Engineer: The target is a CobE/GbiG C-terminal domain-containing protein from Acetobacter, possibly just one domain of it, and the binder is a 90-residue minibinder.

Target: MSVVGMGWCSIACASDAAGFIRQAVRESGATTLTRLAVPGFRQGDRFPELVAAALEIPVFWVPENALQAVQAICQTISQKSLQKNGFAAVAEGCALAGAGSGAWLRAPRQTYAGITCAVAEGEGVE

Starting design: NLFRFASPEQQRAFNRVYERQFRELKRAVKAGMSLEELAELKLRMREEFLREMRAAGVSERDAGRAENYIAAIFNRLIRFLLSGDDDDDQ

Structure prediction before any mutation:
């Protein structure tokens, strides 16, 4: 299953995010998109639900322990991300955690218009 | 070997690329390459690795999982050196 992980800032808009993610998924070679994986520590923010609705997929809120468990295999290291929340690559970590067993990155972190995404492939979560 | 491939030829291709890239990355970190430059280097290494695996007939899935293994080692090396206490270790 292919999963997109997403980060966002206050200037992001849902239509830009959906368009960017569709393009990133296509360019990654993924044939399906199963879920939008986002950090669980951002629960309460409605932005991921707006993006997921536009993409017609469910949101998966990645628990902090699952995000921590995949940090070692993320491609991107960001000092800002590491300093602020202890996670170097939130979008990549969310994609890998959301893709589950045997997960690997199809596309490392990409950024557009205040949106960060990454695409992972895996066997799914139980 | 922590990662087994379908053939000895694939295993040799993996070992050759991994050993070359590990040495290259270690040299770059010790030379004081910035975090942004290291991130760009890692992206180039990823593309080169995936290209070499494809040339050796490695499946997309096996190549992606092997790249995860490399990423974990490379990330640990970078994080260790960013802690600032590696100059006299080694």
């Amino acid at each position: 299953m292919s999963v997109v992980g997403m980060g966002w800032c206050s200037i992001a808009c849902a239509s830009d995010a959906a368009g960017f993610i569709r393009q990133a998924v296509r360019e990654s070679g993924a044939t399906t998109l199963t879920r939008l994986a986002v950090p669980g520590f951002r629960q309460g923010d409605r932005f991921p639900e707006l993006v997921a609705a536009a993409l017609e997929i469910p949101v998966f809120w990645v628990p902090e322990n699952a995000l921590q468990a995949v940090q070692a295999i993320c491609q991107t290291i960001s000092q800002k991300s590491l300093q602020k929340n202890g996670f170097a690559a939130v979008a990549e970590g969310c994609a890998l955690a959301g893709a589950g067993s045997g997960a690997w990155l199809r596309a490392p972190r990409q950024t557009y218009a205040g949106i960060t995404c990454a695409v992972a492939e895996g066997e799914g979560v139980e | 070997n922590l990662f087994r491939f379908a053939s000895p030829e694939q295993q040799r291709a993996f070992n050759r690329v991994y050993e070359r890239q590990f040495r290259e990355l270690k040299r770059a970190v010790k030379a004081g390459m910035s975090l942004e430059e290291l991130a760009e280097l890692k992206l180039r290494m990823r593309e080169e690795f995936l290209r070499e695996m494809r040339a050796a007939g490695v499946s997309e899935r096996d190549a992606g999982r092997a790249e995860n293994y490399i990423a974990a080692i490379f990330n640990r090396l970078i994080r260790f050196l960013l802690s600032g206490d590696d100059d006299d270790d080694q």

How does the binder sit?

Analyst: All structures and outcomes here are computed, and none comes from an assay. The binder uses its second and third helices. From helix 2, Leu35 rests on target Gln79 and Leu43 on target Pro108. Lys42 hydrogen-bonds with target Gln75, while Arg46 lies against target Gln75 and Pro108 and bonds to the strand backbone at Leu105 and Arg106.

From helix 3, Glu60 and Arg61 form salt bridges with target Arg106 and Glu123, respectively. Glu60, Arg65 and Asn68 surround target Trp104, and Ile78 meets target Ile77. Arg65, Asn68 and Asn75 also hydrogen-bond to the backbone of target loops.

Engineer: Each candidate is compared with the best design so far, the reference. What does L43H do in helix 2?

Analyst: Predicted binding is stronger, so this becomes the reference. Leucine lies against target Pro108, whereas histidine only grazes target Gln75, and binder Arg46 loses its bond to the target's Arg106 backbone. These contacts don't explain the gain.

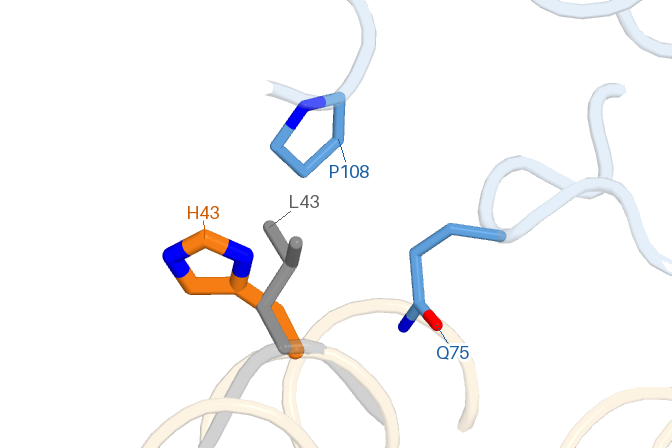
L43H beside target Gln75 and Pro108, with the old side chain gray, the new one orange and target residues blue. These views use one predicted model apiece and draw its polar contacts as dashes; the text follows the consensus of the predictions, so the two can differ.

Engineer: What about A72F, in helix 3?

Analyst: It is strongly disfavored by the calculation. The binder's alanine just brushes the target's own Ala72 and Ile73. With phenylalanine, the model cannot place the binder reliably, so there are no trustworthy contacts to reveal the cause.

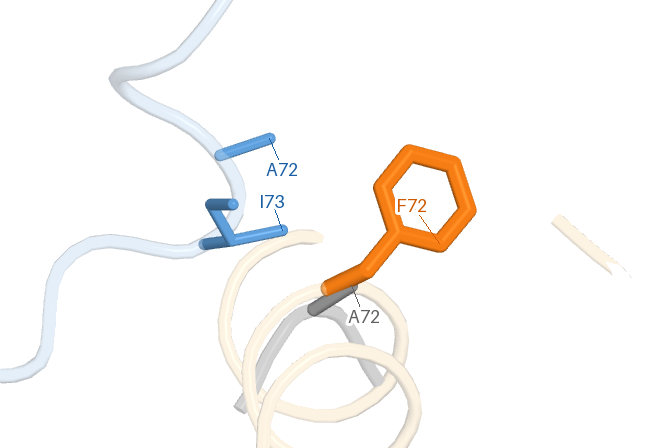
A72F with target Ala72 and Ile73.

Engineer: And E60Q, on the same helix?

Analyst: Predicted binding is weaker. Glutamine still leans on target Trp104, but the neutral amide cannot keep the salt bridge to target Arg106. Binder Lys42 gains some packing with target Gln75, apparently too little to make up for the charge pair.

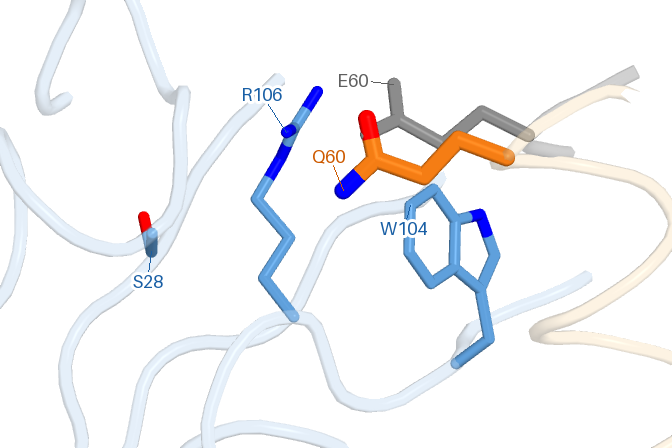
E60Q with target Ser28, Trp104 and Arg106.

Engineer: How does R61M compare?

Analyst: The calculation rates it about level, and the reference stays. Methionine gives up the salt bridge to target Glu123 and only skims target Trp104. Elsewhere, binder Arg65 gains contact with target Gly102 and binder Leu35 loses target Ile77. This charge pair seems to contribute little.

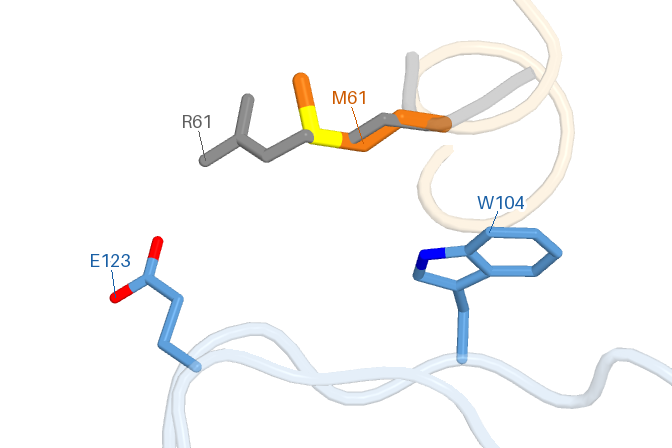
R61M with target Trp104 and Glu123.

Engineer: What happens with E60R?

Analyst: The modelled interface deteriorates. Contact with target Trp104 survives, but a positive charge replaces the partner of target Arg106. Binder Leu35 also loses target Ile77, and binder Lys42 its backbone bond to target Gln75. Both replacements for Glu60 keep the tryptophan contact and lose the salt bridge, which suggests the negative charge is what matters.

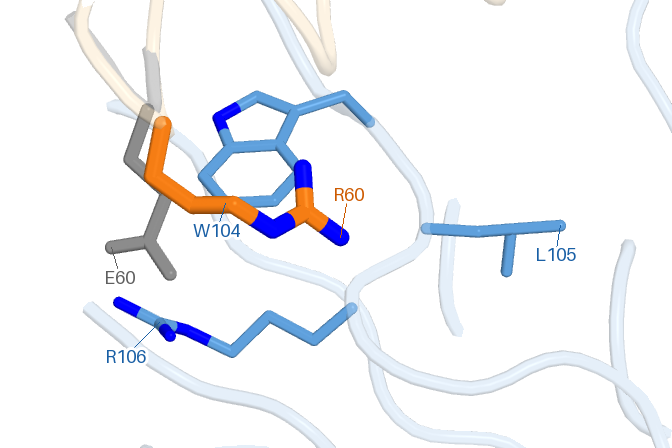
E60R with target Trp104, Leu105 and Arg106.

Engineer: What does the model make of F49Y, in helix 2?

Analyst: This candidate is more likely to bind, by the model, and is carried forward. Neither ring has a lasting contact with the target. Binder Glu67 gains a hydrogen bond to target Gln75, while Lys42 loses its backbone bond to that residue, Leu35 loses target Ile77 and Asn68 loses target Trp104. The added hydroxyl may act indirectly, through the binder's helices, but the contacts give no clear reason.

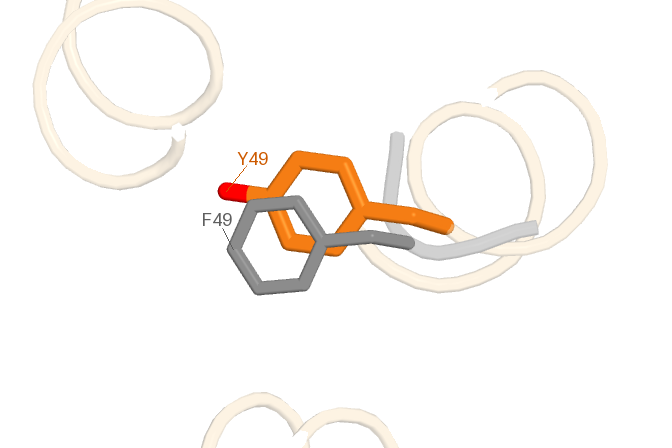
F49Y, with no target residue near enough to be drawn.

Engineer: And A71L, in helix 3?

Analyst: The modelled interface improves, and leucine joins the reference. Alanine reaches only target Ile73, while leucine spans Ile73 and Gln75. Binder Leu35 and Lys42 recover the contacts they just lost, though Glu67 drops its hydrogen bond. The larger nonpolar side chain probably fills space against the target loop that a methyl group leaves open.

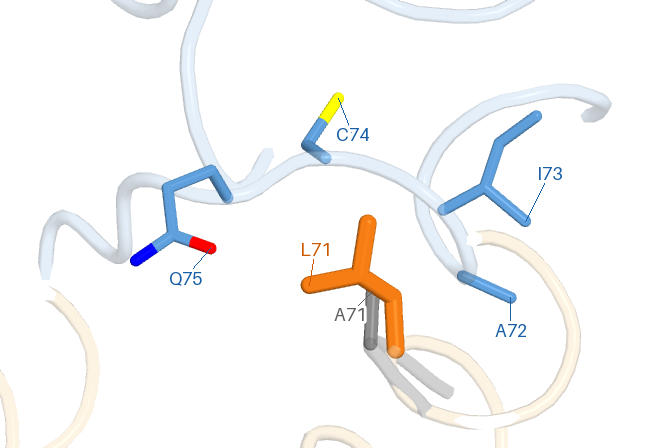
A71L with target Ala72, Ile73, Cys74 and Gln75.

Engineer: How does A72D fare?

Analyst: Predicted binding is much weaker. Alanine makes glancing contact with target Ala72, and aspartate does little more, brushing Ala72 and Ile73. A charge beside these nonpolar residues may be costly when it has no partner, though such light contacts cannot establish that.

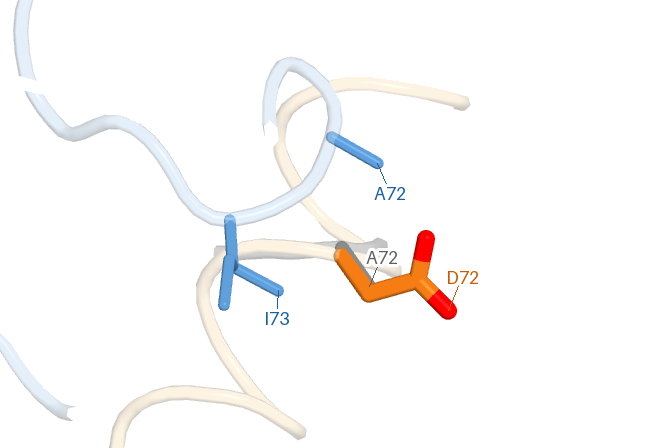
A72D with target Ala72 and Ile73.

Engineer: What comes of R46I, in helix 2?

Analyst: The candidate is far less likely to bind, by the model, and no dependable arrangement of the complex emerges. Arginine lies along target Gln75 and Pro108 and hydrogen-bonds to the backbone of target Leu105. Isoleucine is shorter and has no side-chain donor, so it presumably cannot tie the target's loop and strand to the binder in the same way.

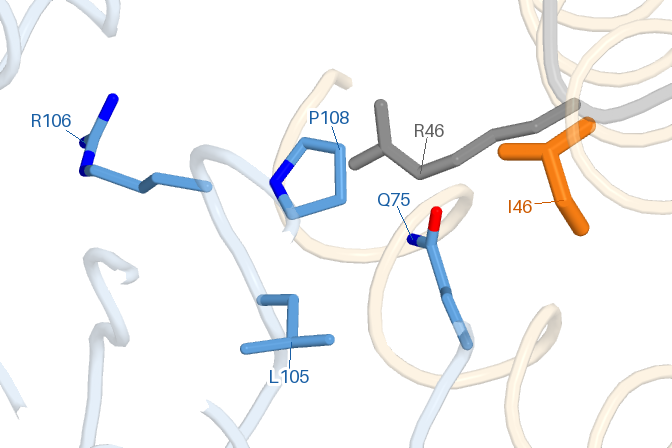
R46I with target Gln75, Leu105, Arg106 and Pro108.

Engineer: What about E67H, in helix 3?

Analyst: The calculation favors it, making it the new reference. Histidine, like glutamate, is only in faint contact with target Gln75. The visible difference is that binder Arg46 regains its bond to the backbone of target Arg106. Removing a negative charge might free that arginine to engage the target, but this is an inference.

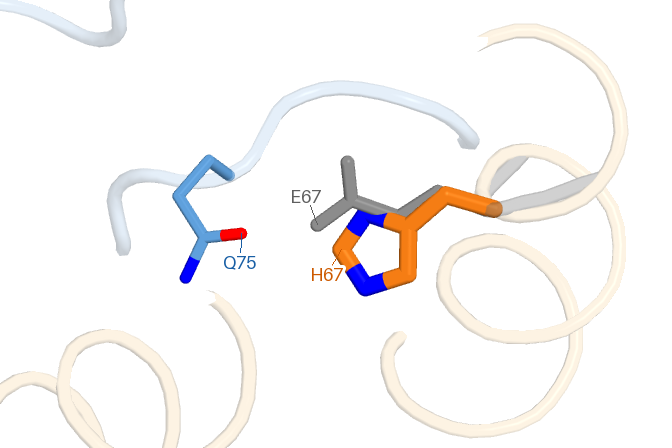
E67H with target Gln75.

Engineer: And R54A, in helix 2?

Analyst: Predicted binding is essentially unchanged, so the substitution is not kept. Neither residue maintains contact with the target, which fits a position that can lose a long, charged side chain at little cost.

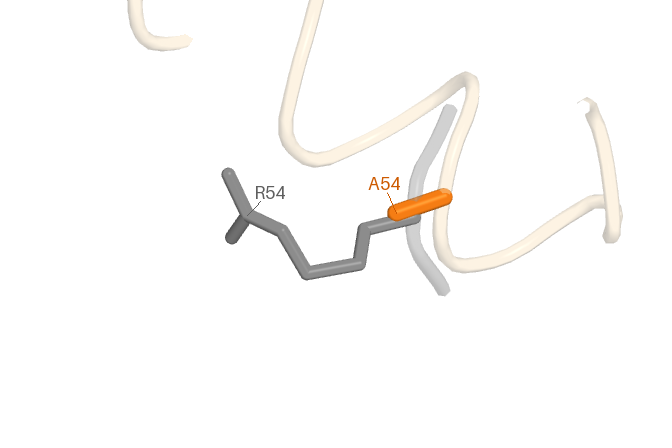
R54A, with no target residue within drawing distance.

Engineer: What does A72Y do?

Analyst: It comes out about even in the calculation, and alanine stays. Tyrosine settles against target Ala72, where alanine only grazes Ala72 and Ile73. Bulk alone therefore cannot explain the phenylalanine result. The hydroxyl could matter, but so could the substitutions added to the reference since then.

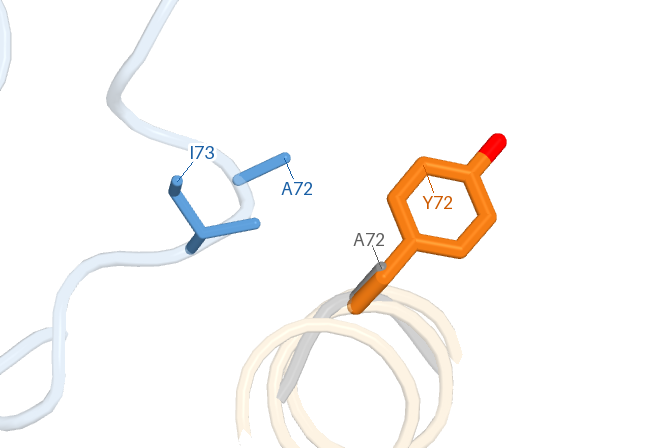
A72Y with target Ala72 and Ile73.

Engineer: How about R61Q?

Analyst: The model sees no real difference, and the reference holds. Glutamine loses the salt bridge to target Glu123 and makes only slight contact with target Trp104. As with methionine, the pair looks dispensable, perhaps because water competes well for those charges.

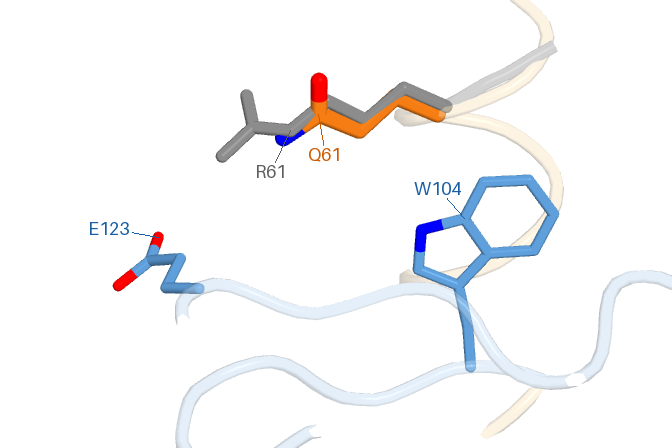
R61Q with target Trp104 and Glu123.

Engineer: What is the result for L71H?

Analyst: It is disfavored by the calculation. Histidine keeps leucine's contacts with target Ile73 and Gln75, adds Cys74 and hydrogen-bonds to the Ile73 backbone. Binder Arg46 gains a bond to target Gln75, while binder Lys42 loses its backbone bond there. The extra contacts may not repay the cost of taking a polar ring out of water.

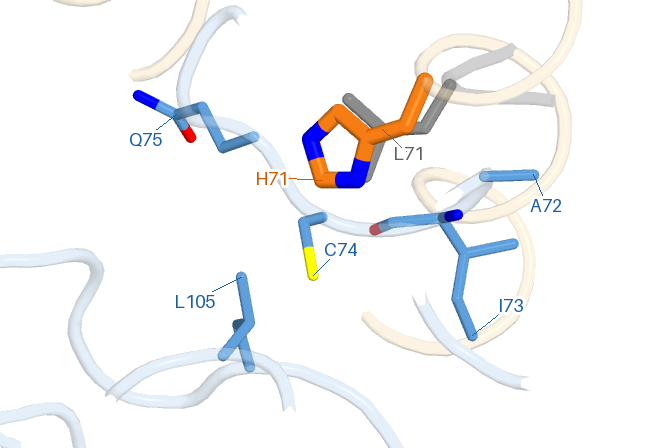
L71H with target Ala72, Ile73, Cys74, Gln75 and Leu105.

Engineer: And R65K, in helix 3?

Analyst: Predicted binding stays about where it is, so arginine remains. Lysine keeps the contact with target Trp104, adds Gly102 and forms a salt bridge to target Glu123. Either long, basic side chain seems to serve, and pairing with Glu123 again makes no evident difference.

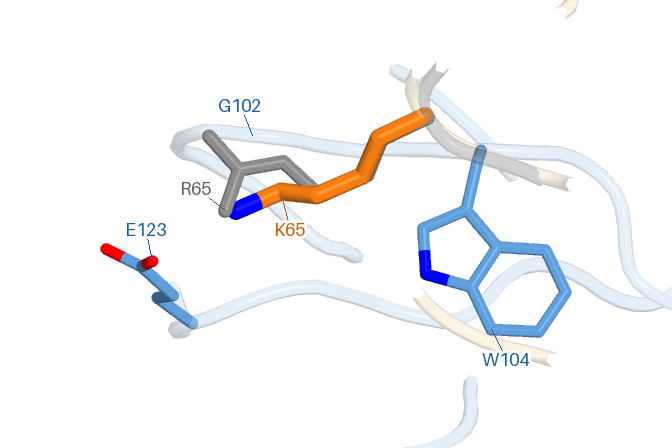
R65K with target Gly102, Trp104 and Glu123.

Engineer: What happens with L71E?

Analyst: The modelled interface deteriorates sharply. Glutamate still meets target Ile73 and Gln75, and adds Cys74. Binder Leu35 even gains target Ser78, and binder Arg79 bonds to the backbone of target Ser81. But the carboxylate forms no salt bridge with the target. Leucine, histidine and glutamate fare progressively worse, consistent with a site that penalizes buried polarity and especially charge.

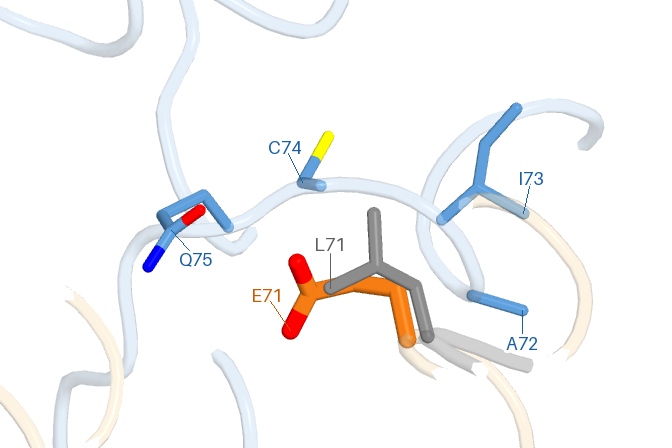
L71E with target Ala72, Ile73, Cys74 and Gln75.

Engineer: How does K42W, in helix 2, compare?

Analyst: The calculation has no clear preference, and lysine is retained. Tryptophan preserves the hydrogen bonds with target Gln75 and lays its ring against Gln75 and Ile77. Binder Leu35 gains target Ser78 and Leu82, and binder Arg79 bonds to the target's Ser81 backbone. The shared hydrogen bonding may count for more than the added surface.

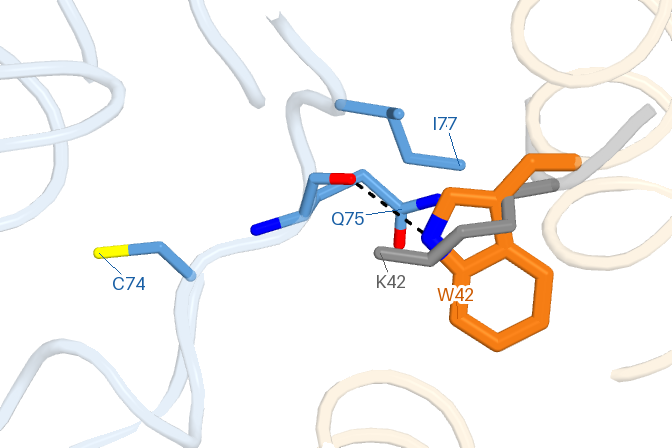
K42W with target Cys74, Gln75 and Ile77.

Engineer: Which design comes out best overall?

Analyst: The one carrying L43H+F49Y+A71L+E67H. Its predicted binding is much stronger than the starting design's, and the model is confident of its interface.

Final design: NLFRFASPEQQRAFNRVYERQFRELKRAVKAGMSLEELAELKHRMREEYLREMRAAGVSERDAGRAHNYILAIFNRLIRFLLSGDDDDDQ

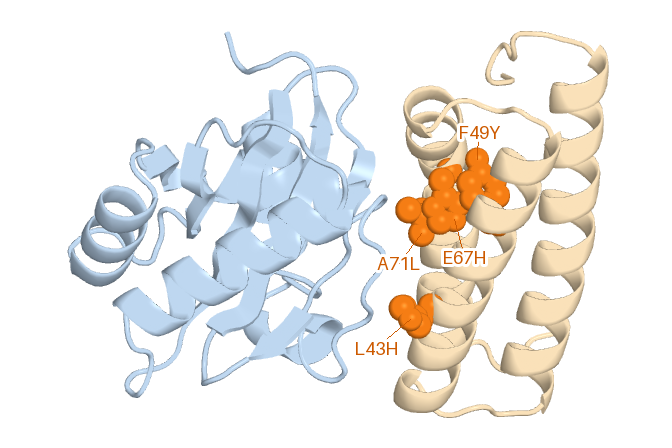
The whole final complex, with the target pale blue, the binder pale orange and the side chains that differ from the start as orange spheres.

Engineer: So what does this target want from a binder?

Analyst: The predictions favor a binder that bridges the target loop around Ile73 and Gln75 and the strand from Trp104 to Arg106. On the binder, they favor arginine at 46 to reach the strand's backbone, an acidic residue at 60 opposite target Arg106, and nonpolar leucine at 71 against the loop. Binder Leu35, Asn68 and Asn75 keep target contacts in the final model, though no substitution tests them.

Histidine at binder positions 43 and 67 and tyrosine at 49 are also favored, for less clear and possibly indirect reasons. Positions 42, 54, 61 and 65 tolerate the replacements tried, and neither more contact nor a salt bridge to target Glu123 is enough to improve predicted binding.

The predictions argue against isoleucine at binder position 46, a neutral or positive residue at 60, and a polar or charged one at 71. At 72 they accept alanine or tyrosine, but strongly disfavor aspartate and, in the early design where it appears, phenylalanine.